Designing a Minibinder for a Flavobacteriaceae Lipocalin-like Protein

The starting design is a helical minibinder of 71 residues, modelled against a lipocalin-like domain-containing protein from Flavobacteriaceae. Every structure and every effect on binding described here is computed rather than measured.

Target: MKNIKYLFVFLFSVLLSTSCNNDDDNSSDSNDSALIGSWEASDEDEGIEFSIMLTFNSNNSGTLVVESTFDGETETESDNFTWSTSGNKLTIQSSSEPPSILTYSISGNKLTITDEDGDPTILTKV

Starting design: SKYLIRLAIRLLIKAAQEGKRDEERVIRIVAFLLRKNNDKDEAEKVIEEGRRLLEEGNYSEALDIFEAYIL

A model of the two together, with the target as the first chain:
Amino acid sequence: MKNIKYLFVFLFSVLLSTSCNNDDDNSSDSNDSALIGSWEASDEDEGIEFSIMLTFNSNNSGTLVVESTFDGETETESDNFTWSTSGNKLTIQSSSEPPSILTYSISGNKLTITDEDGDPTILTKV
Amino acid sequence: SKYLIRLAIRLLIKAAQEGKRDEERVIRIVAFLLRKNNDKDEAEKVIEEGRRLLEEGNYSEALDIFEAYIL
């Protein structure tokens, strides 16, 4: 039995990266504007609601927001990061650690981020 | 994604270290995140040791064991 409850469908966005017939609009010096916006993954279990939201801004800055709700209290933690893209690679530099290079793809209102070990996280555009 | 989970845990531990959040609440959320990543028997060992370290004020050590487990 598959218990995948993490996906919330909100608003659709235009699939800009898929309009180029197998050739993405690959300007090696420009970041992928399809990432711009806010993307959220959330889960609920054991009386805890938890979410991660990534916001990518057009000035290459971004915000990571972690929100948890437990015992009727909601707490939020956030950090800033900078980002860039090259092909299907997303580089994120948070204030708390060295830069990380991730694989990403966008399909509809879904952003999939995969780390080096191939574990995907699917976020939904807000 | 191990990267996003690791960043989340780091933010939560930092909040506890800065006195913004109750340590018991933080460990319960960290436990939730660790349990989702598989091997429950090993996760429970890491959670219990991390909780003890947080109660002792050893935030850096607690973060080290959580991050080592995720890797």

The binder lays its first two helices across the target's strands. In helix 1, Y3, L4 and L7 meet hydrophobic target residues, including L54, L64, I92 and L102. In helix 2, I29, F32 and L33 gather around target F50. Binder K2, R6, R21, R25, R35 and K36 form salt bridges with the acidic surface. All replacements are made in the binder.

1. What happens with Y3->N, L7->R, R25->E and L33->W together? Y3 touches target I92, S100 and L102, L7 meets L64 and E97, R25 engages F70, E73 and E75, and L33 rests on F50. Result: The set is strongly disfavored by the calculation. The binder shifts, with N3 grazing target E75, R7 hydrogen bonding to the E73 backbone, W33 reaching S13 and E25 finding no steady partner. Lost hydrophobic contacts and a reversed charge may both contribute.

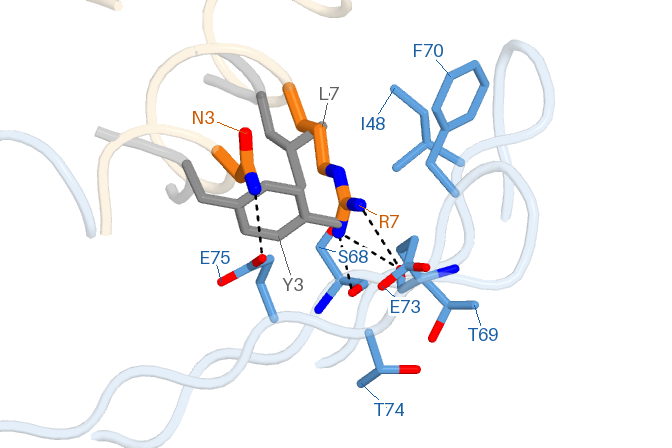
Y3->N and L7->R with the designs superimposed, old side chains gray, new ones orange and target residues, including F70, E73 and E75, blue. Each close-up shows one of several predicted models, with close polar atoms joined by dashes; the description keeps to bonds found in a majority of the models.

2. How do L7->M, F32->K, L33->V and R35->Y fare? L7 touches target L64 and E97. In helix 2, F32 covers target D43, D45, I48 and F50, L33 meets F50, and R35 pairs with E46. Result: They are predicted to diminish binding sharply. The binder cannot be placed reliably, so its new contacts are unknown. Weaker hydrophobic cover for target F50 is one possible cause.

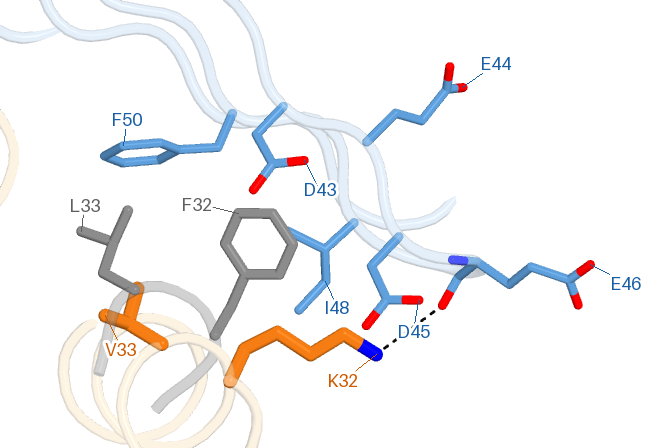
F32->K and L33->V near target D43, D45, I48 and F50.

3. What does K20->R do in the loop after helix 1, where the lysine has no steady target contact? Result: It outperforms the starting design in silico and becomes the best design so far. R20 forms a salt bridge with target E77, and neighboring R21 rearranges its hydrogen bonds. Arginine's broad charged tip probably reaches the carboxylate more readily.

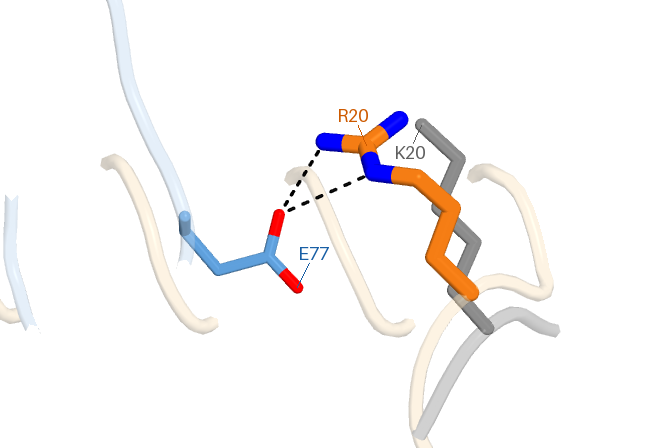
K20->R beside target E77.

4. What comes of R25->H in helix 2? The arginine lies against target F70, hydrogen bonds to its backbone and forms salt bridges with E73 and E75. Result: The replacement is expected to hurt and is dropped. H25 keeps only a contact with F70, so in this setting it seems to offer nothing in return for the lost bonds.

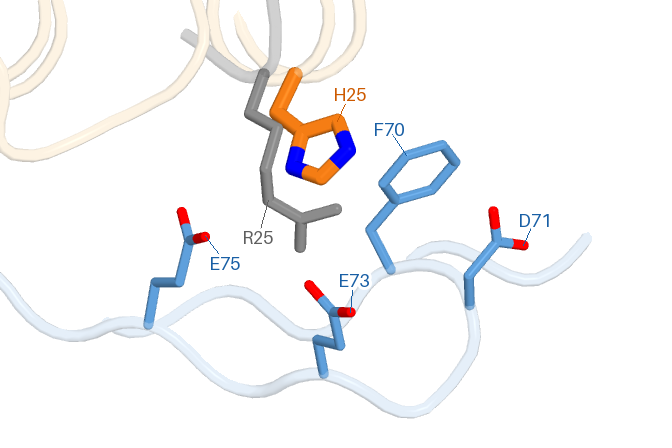
R25->H near target F70, E73 and E75.

5. How does the loop respond to R21->I? R21 forms salt bridges with target E75 and E77 and hydrogen bonds to S68 and the E75 backbone. Result: The calculation favors it, and I21 joins R20 in the best design so far. Isoleucine still lies against both glutamates, and binder A8 gains contact with target V66. A compact side chain may let the binder settle more closely while R20 supplies the charge.

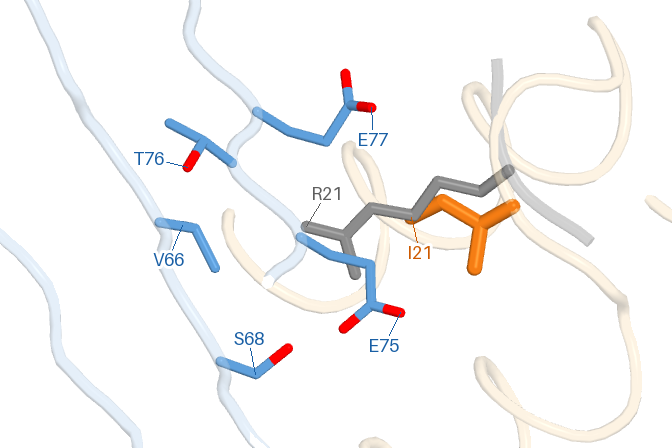
R21->I near target S68, E75 and E77.

6. What is the effect of I29->V, where the helix 2 isoleucine touches target F50, S68 and F70? Result: It underperforms in silico, so I29 stays. Valine keeps F50 and F70 but loses S68, and binder K2 and Y3 lose their backbone hydrogen bonds to target D115. Removing one carbon may be enough to alter how the binder sits.

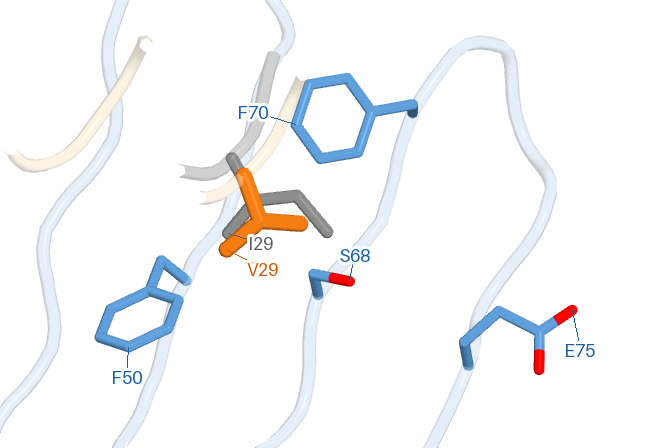
I29->V among target F50, S68 and F70.

7. What about R20->N, I21->H, F32->K and L33->M? R20 pairs with target E77, I21 touches E75 and E77, F32 covers D43, D45, I48 and F50, and L33 meets F50. Result: The combination falls far below the best design so far in silico, with no dependable placement. As in trial 2, F32 and L33 are both lost, which suggests they matter, though neither is tested alone.

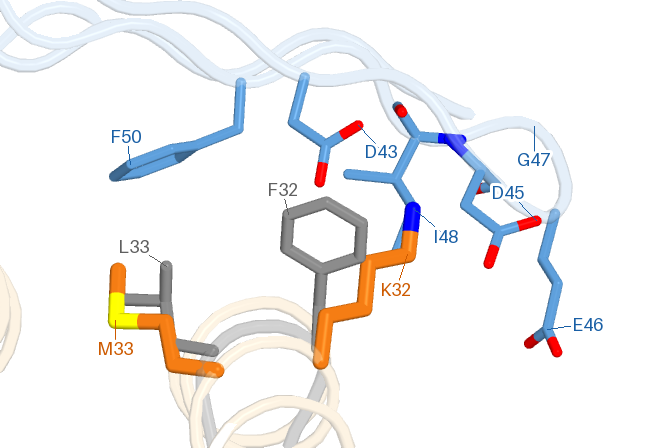
F32->K and L33->M superimposed on the earlier design, near target D43, I48 and F50.

8. How does I29->H fare in the space bounded by target F50, S68 and F70? Result: This single replacement is expected to hurt severely, and the prediction finds no convincing arrangement of the complex. A flat, polar ring probably suits this largely nonpolar site poorly. Together with trial 6, it suggests that both size and hydrophobicity count here.

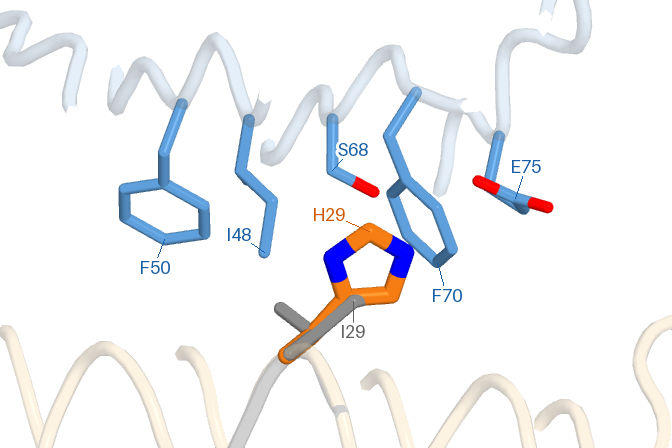
I29->H superimposed on the earlier design, near target F50, S68 and F70.

9. What does R25->H do now that position 21 is isoleucine? R25 again engages target F70, E73 and E75. Result: Predicted binding is about unchanged, and R25 stays. This time histidine hydrogen bonds to target S68 and touches T69, F70 and E75. In trial 4, binder R21 was bonded to S68 before the replacement, so its removal may free a partner that offsets the lost salt bridges.

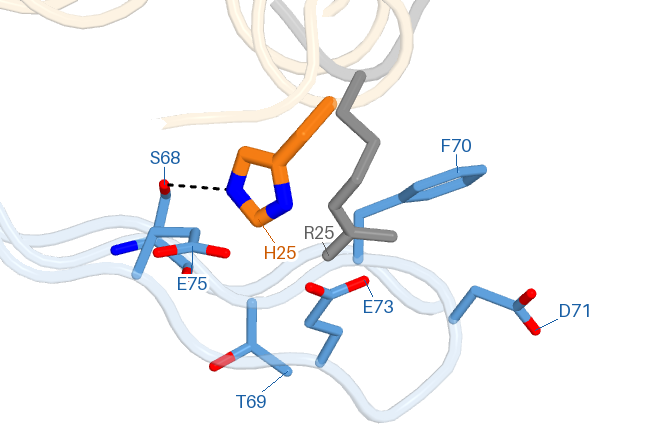
R25->H near target S68, T69, F70 and E75.

10. What follows from A68->D in the binder's helix 4, where alanine has no steady target contact? Result: The calculation is essentially indifferent, and the replacement is not kept. Aspartate finds no partner either, probably because it lies away from the interface.

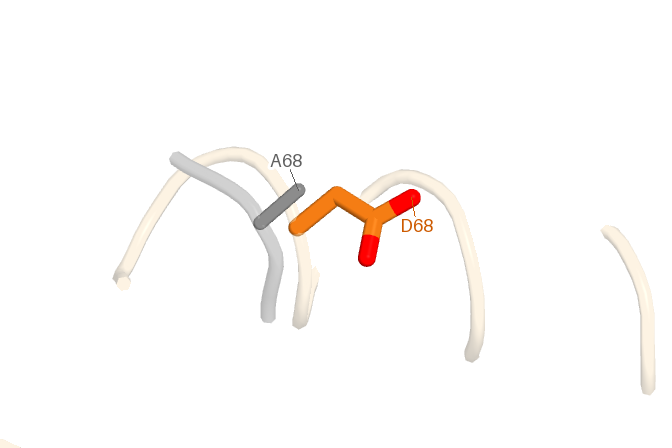
A68->D, with no target residue close enough to draw.

11. How do S1->G, K2->R, L7->N and K36->R act together? S1 and K2 make backbone hydrogen bonds with target T121 and D115 respectively, L7 touches L64, and K36 pairs with D43. Result: They are predicted to diminish binding and are set aside. G1 keeps the T121 bond, R2 pairs with D117, R36 retains D43, and N7 only brushes L64 and E97. Looser contact at positions 1 and 7 may contribute, but no single cause is isolated.

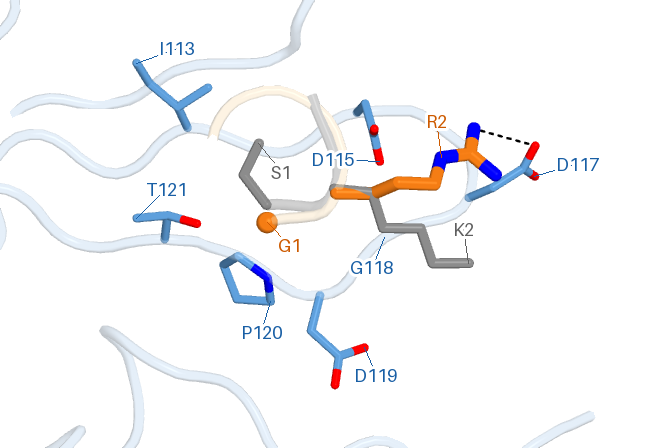
S1->G and K2->R near target D115, D117 and T121.

12. What happens with L7->E, R25->H, R28->A and L71->N? L7 touches target L64, R25 engages F70, E73 and E75, R28 meets F70 and pairs with D71, and L71 has no steady contact. Result: The set is predicted to boost binding, and all four enter the best design so far. H25 bonds to target S68 as in trial 9, A28 still touches F70, and N71 stays free. E7 sits near the like charge of target E97, while binder S1, K2 and L4 gain contacts with D115, D117 and I52 respectively. A slight reseating may outweigh the lost salt bridges, but the contacts do not show which replacement is responsible.

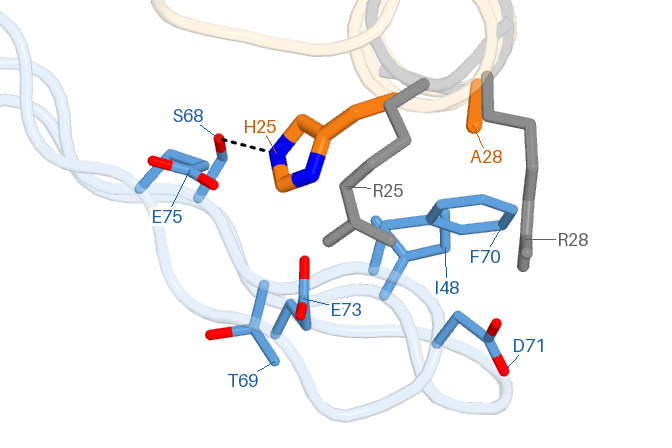
R25->H and R28->A near target S68, F70, D71 and E75.

13. What is the effect of K36->N, where the helix 2 lysine forms a salt bridge with target D43? Result: It performs about the same in silico, and K36 stays. Asparagine makes no steady contact, suggesting that this salt bridge adds little.

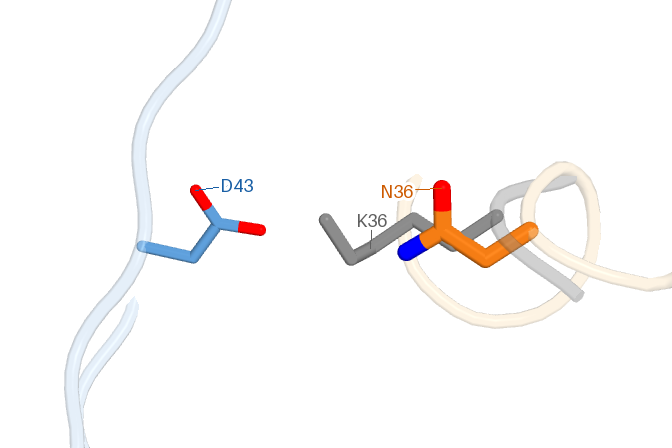
K36->N beside target D43.

14. What does Y3->F do? The tyrosine touches target I92, S100 and L102, with a backbone hydrogen bond to D115. Result: It is expected neither to help nor to hurt, and Y3 stays. Phenylalanine preserves all these contacts, so the hydroxyl appears dispensable.

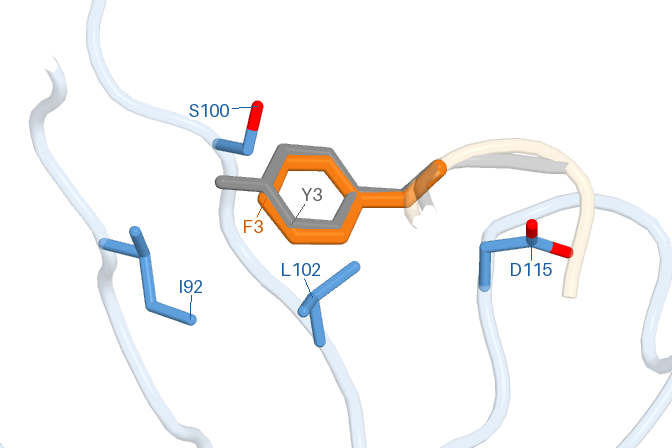
Y3->F among target I92, S100, L102 and D115.

15. How do L4->V, E7->M, A8->M and F32->Y fare? L4 touches target I52, L54 and T121, E7 lies near E97, A8 meets F50 and V66, and F32 covers D43 to D45, I48 and F50. Result: The group is disfavored by the calculation and dropped. M7 reaches target L64, M8 adds I52 and Y32 hydrogen bonds to D43, but V4 loses L54, Y32 loses E44 and binder I21 leaves E77. Redistributing bulk may disturb the fit despite the added contacts.

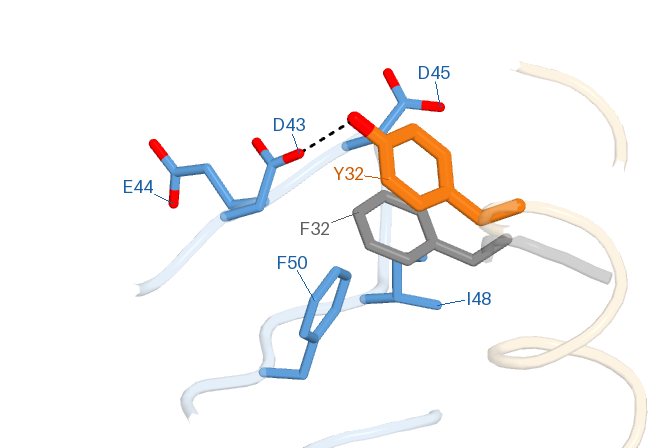
F32->Y near target D43, D45, I48 and F50.

16. What comes of A15->G, where the helix 1 alanine rests against target E77? Result: Predicted binding holds roughly level, and A15 stays. Glycine scarcely reaches E77, so the methyl group probably contributes little.

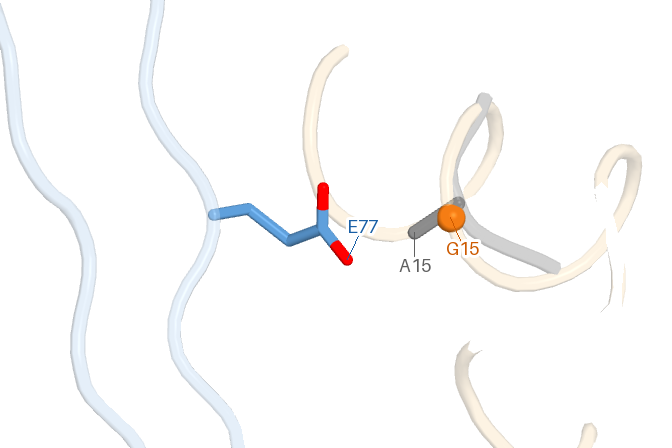
A15->G beside target E77.

17. What about I65->V in helix 4, where isoleucine has no steady target contact? Result: The calculation shows no real preference, and I65 stays. Valine also makes no contact, as expected away from the interface.

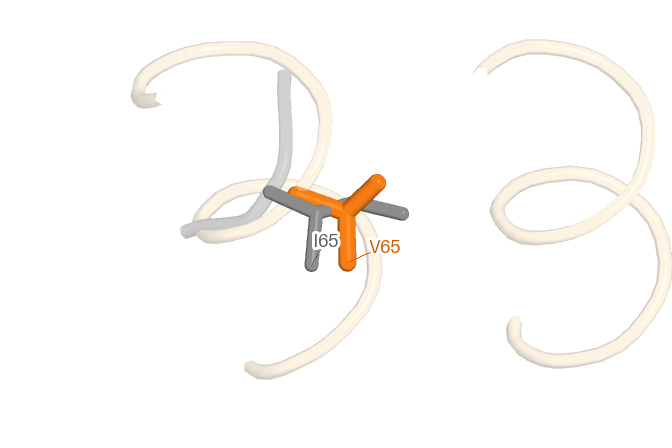
I65->V, with no target residue close enough to draw.

The best design overall comes from trial 12 and carries L7->E, K20->R, R21->I, R25->H, R28->A and L71->N. It far outperforms the starting design in silico, with a confidently predicted interface.

Final design: SKYLIREAIRLLIKAAQEGRIDEEHVIAIVAFLLRKNNDKDEAEKVIEEGRRLLEEGNYSEALDIFEAYIN

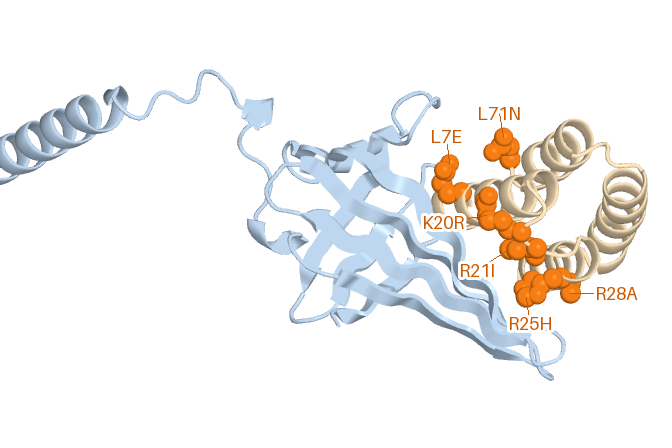
The whole final complex, with the target pale blue, the binder pale orange and side chains that differ from the start as orange spheres.

What does this target want from a binder? The predictions favor hydrophobic cover for target I48 and F50 from binder I29, F32 and L33. The evidence is clearest for isoleucine at 29, while the other two are changed only in groups. In helix 1, either tyrosine or phenylalanine at 3 suits target I92 and L102, and L4 spans I52 and L54. In the loop, the predictions favor arginine at 20 to pair with target E77, and isoleucine at 21. With I21 present, position 25 accepts arginine or histidine.

Although the target is acidic, several salt bridges prove dispensable in the calculation, and binder positions 15, 36, 65 and 68 tolerate the replacements tried. The predictions argue against a smaller or polar residue at 29 and, less directly, against giving up F32 and L33 together.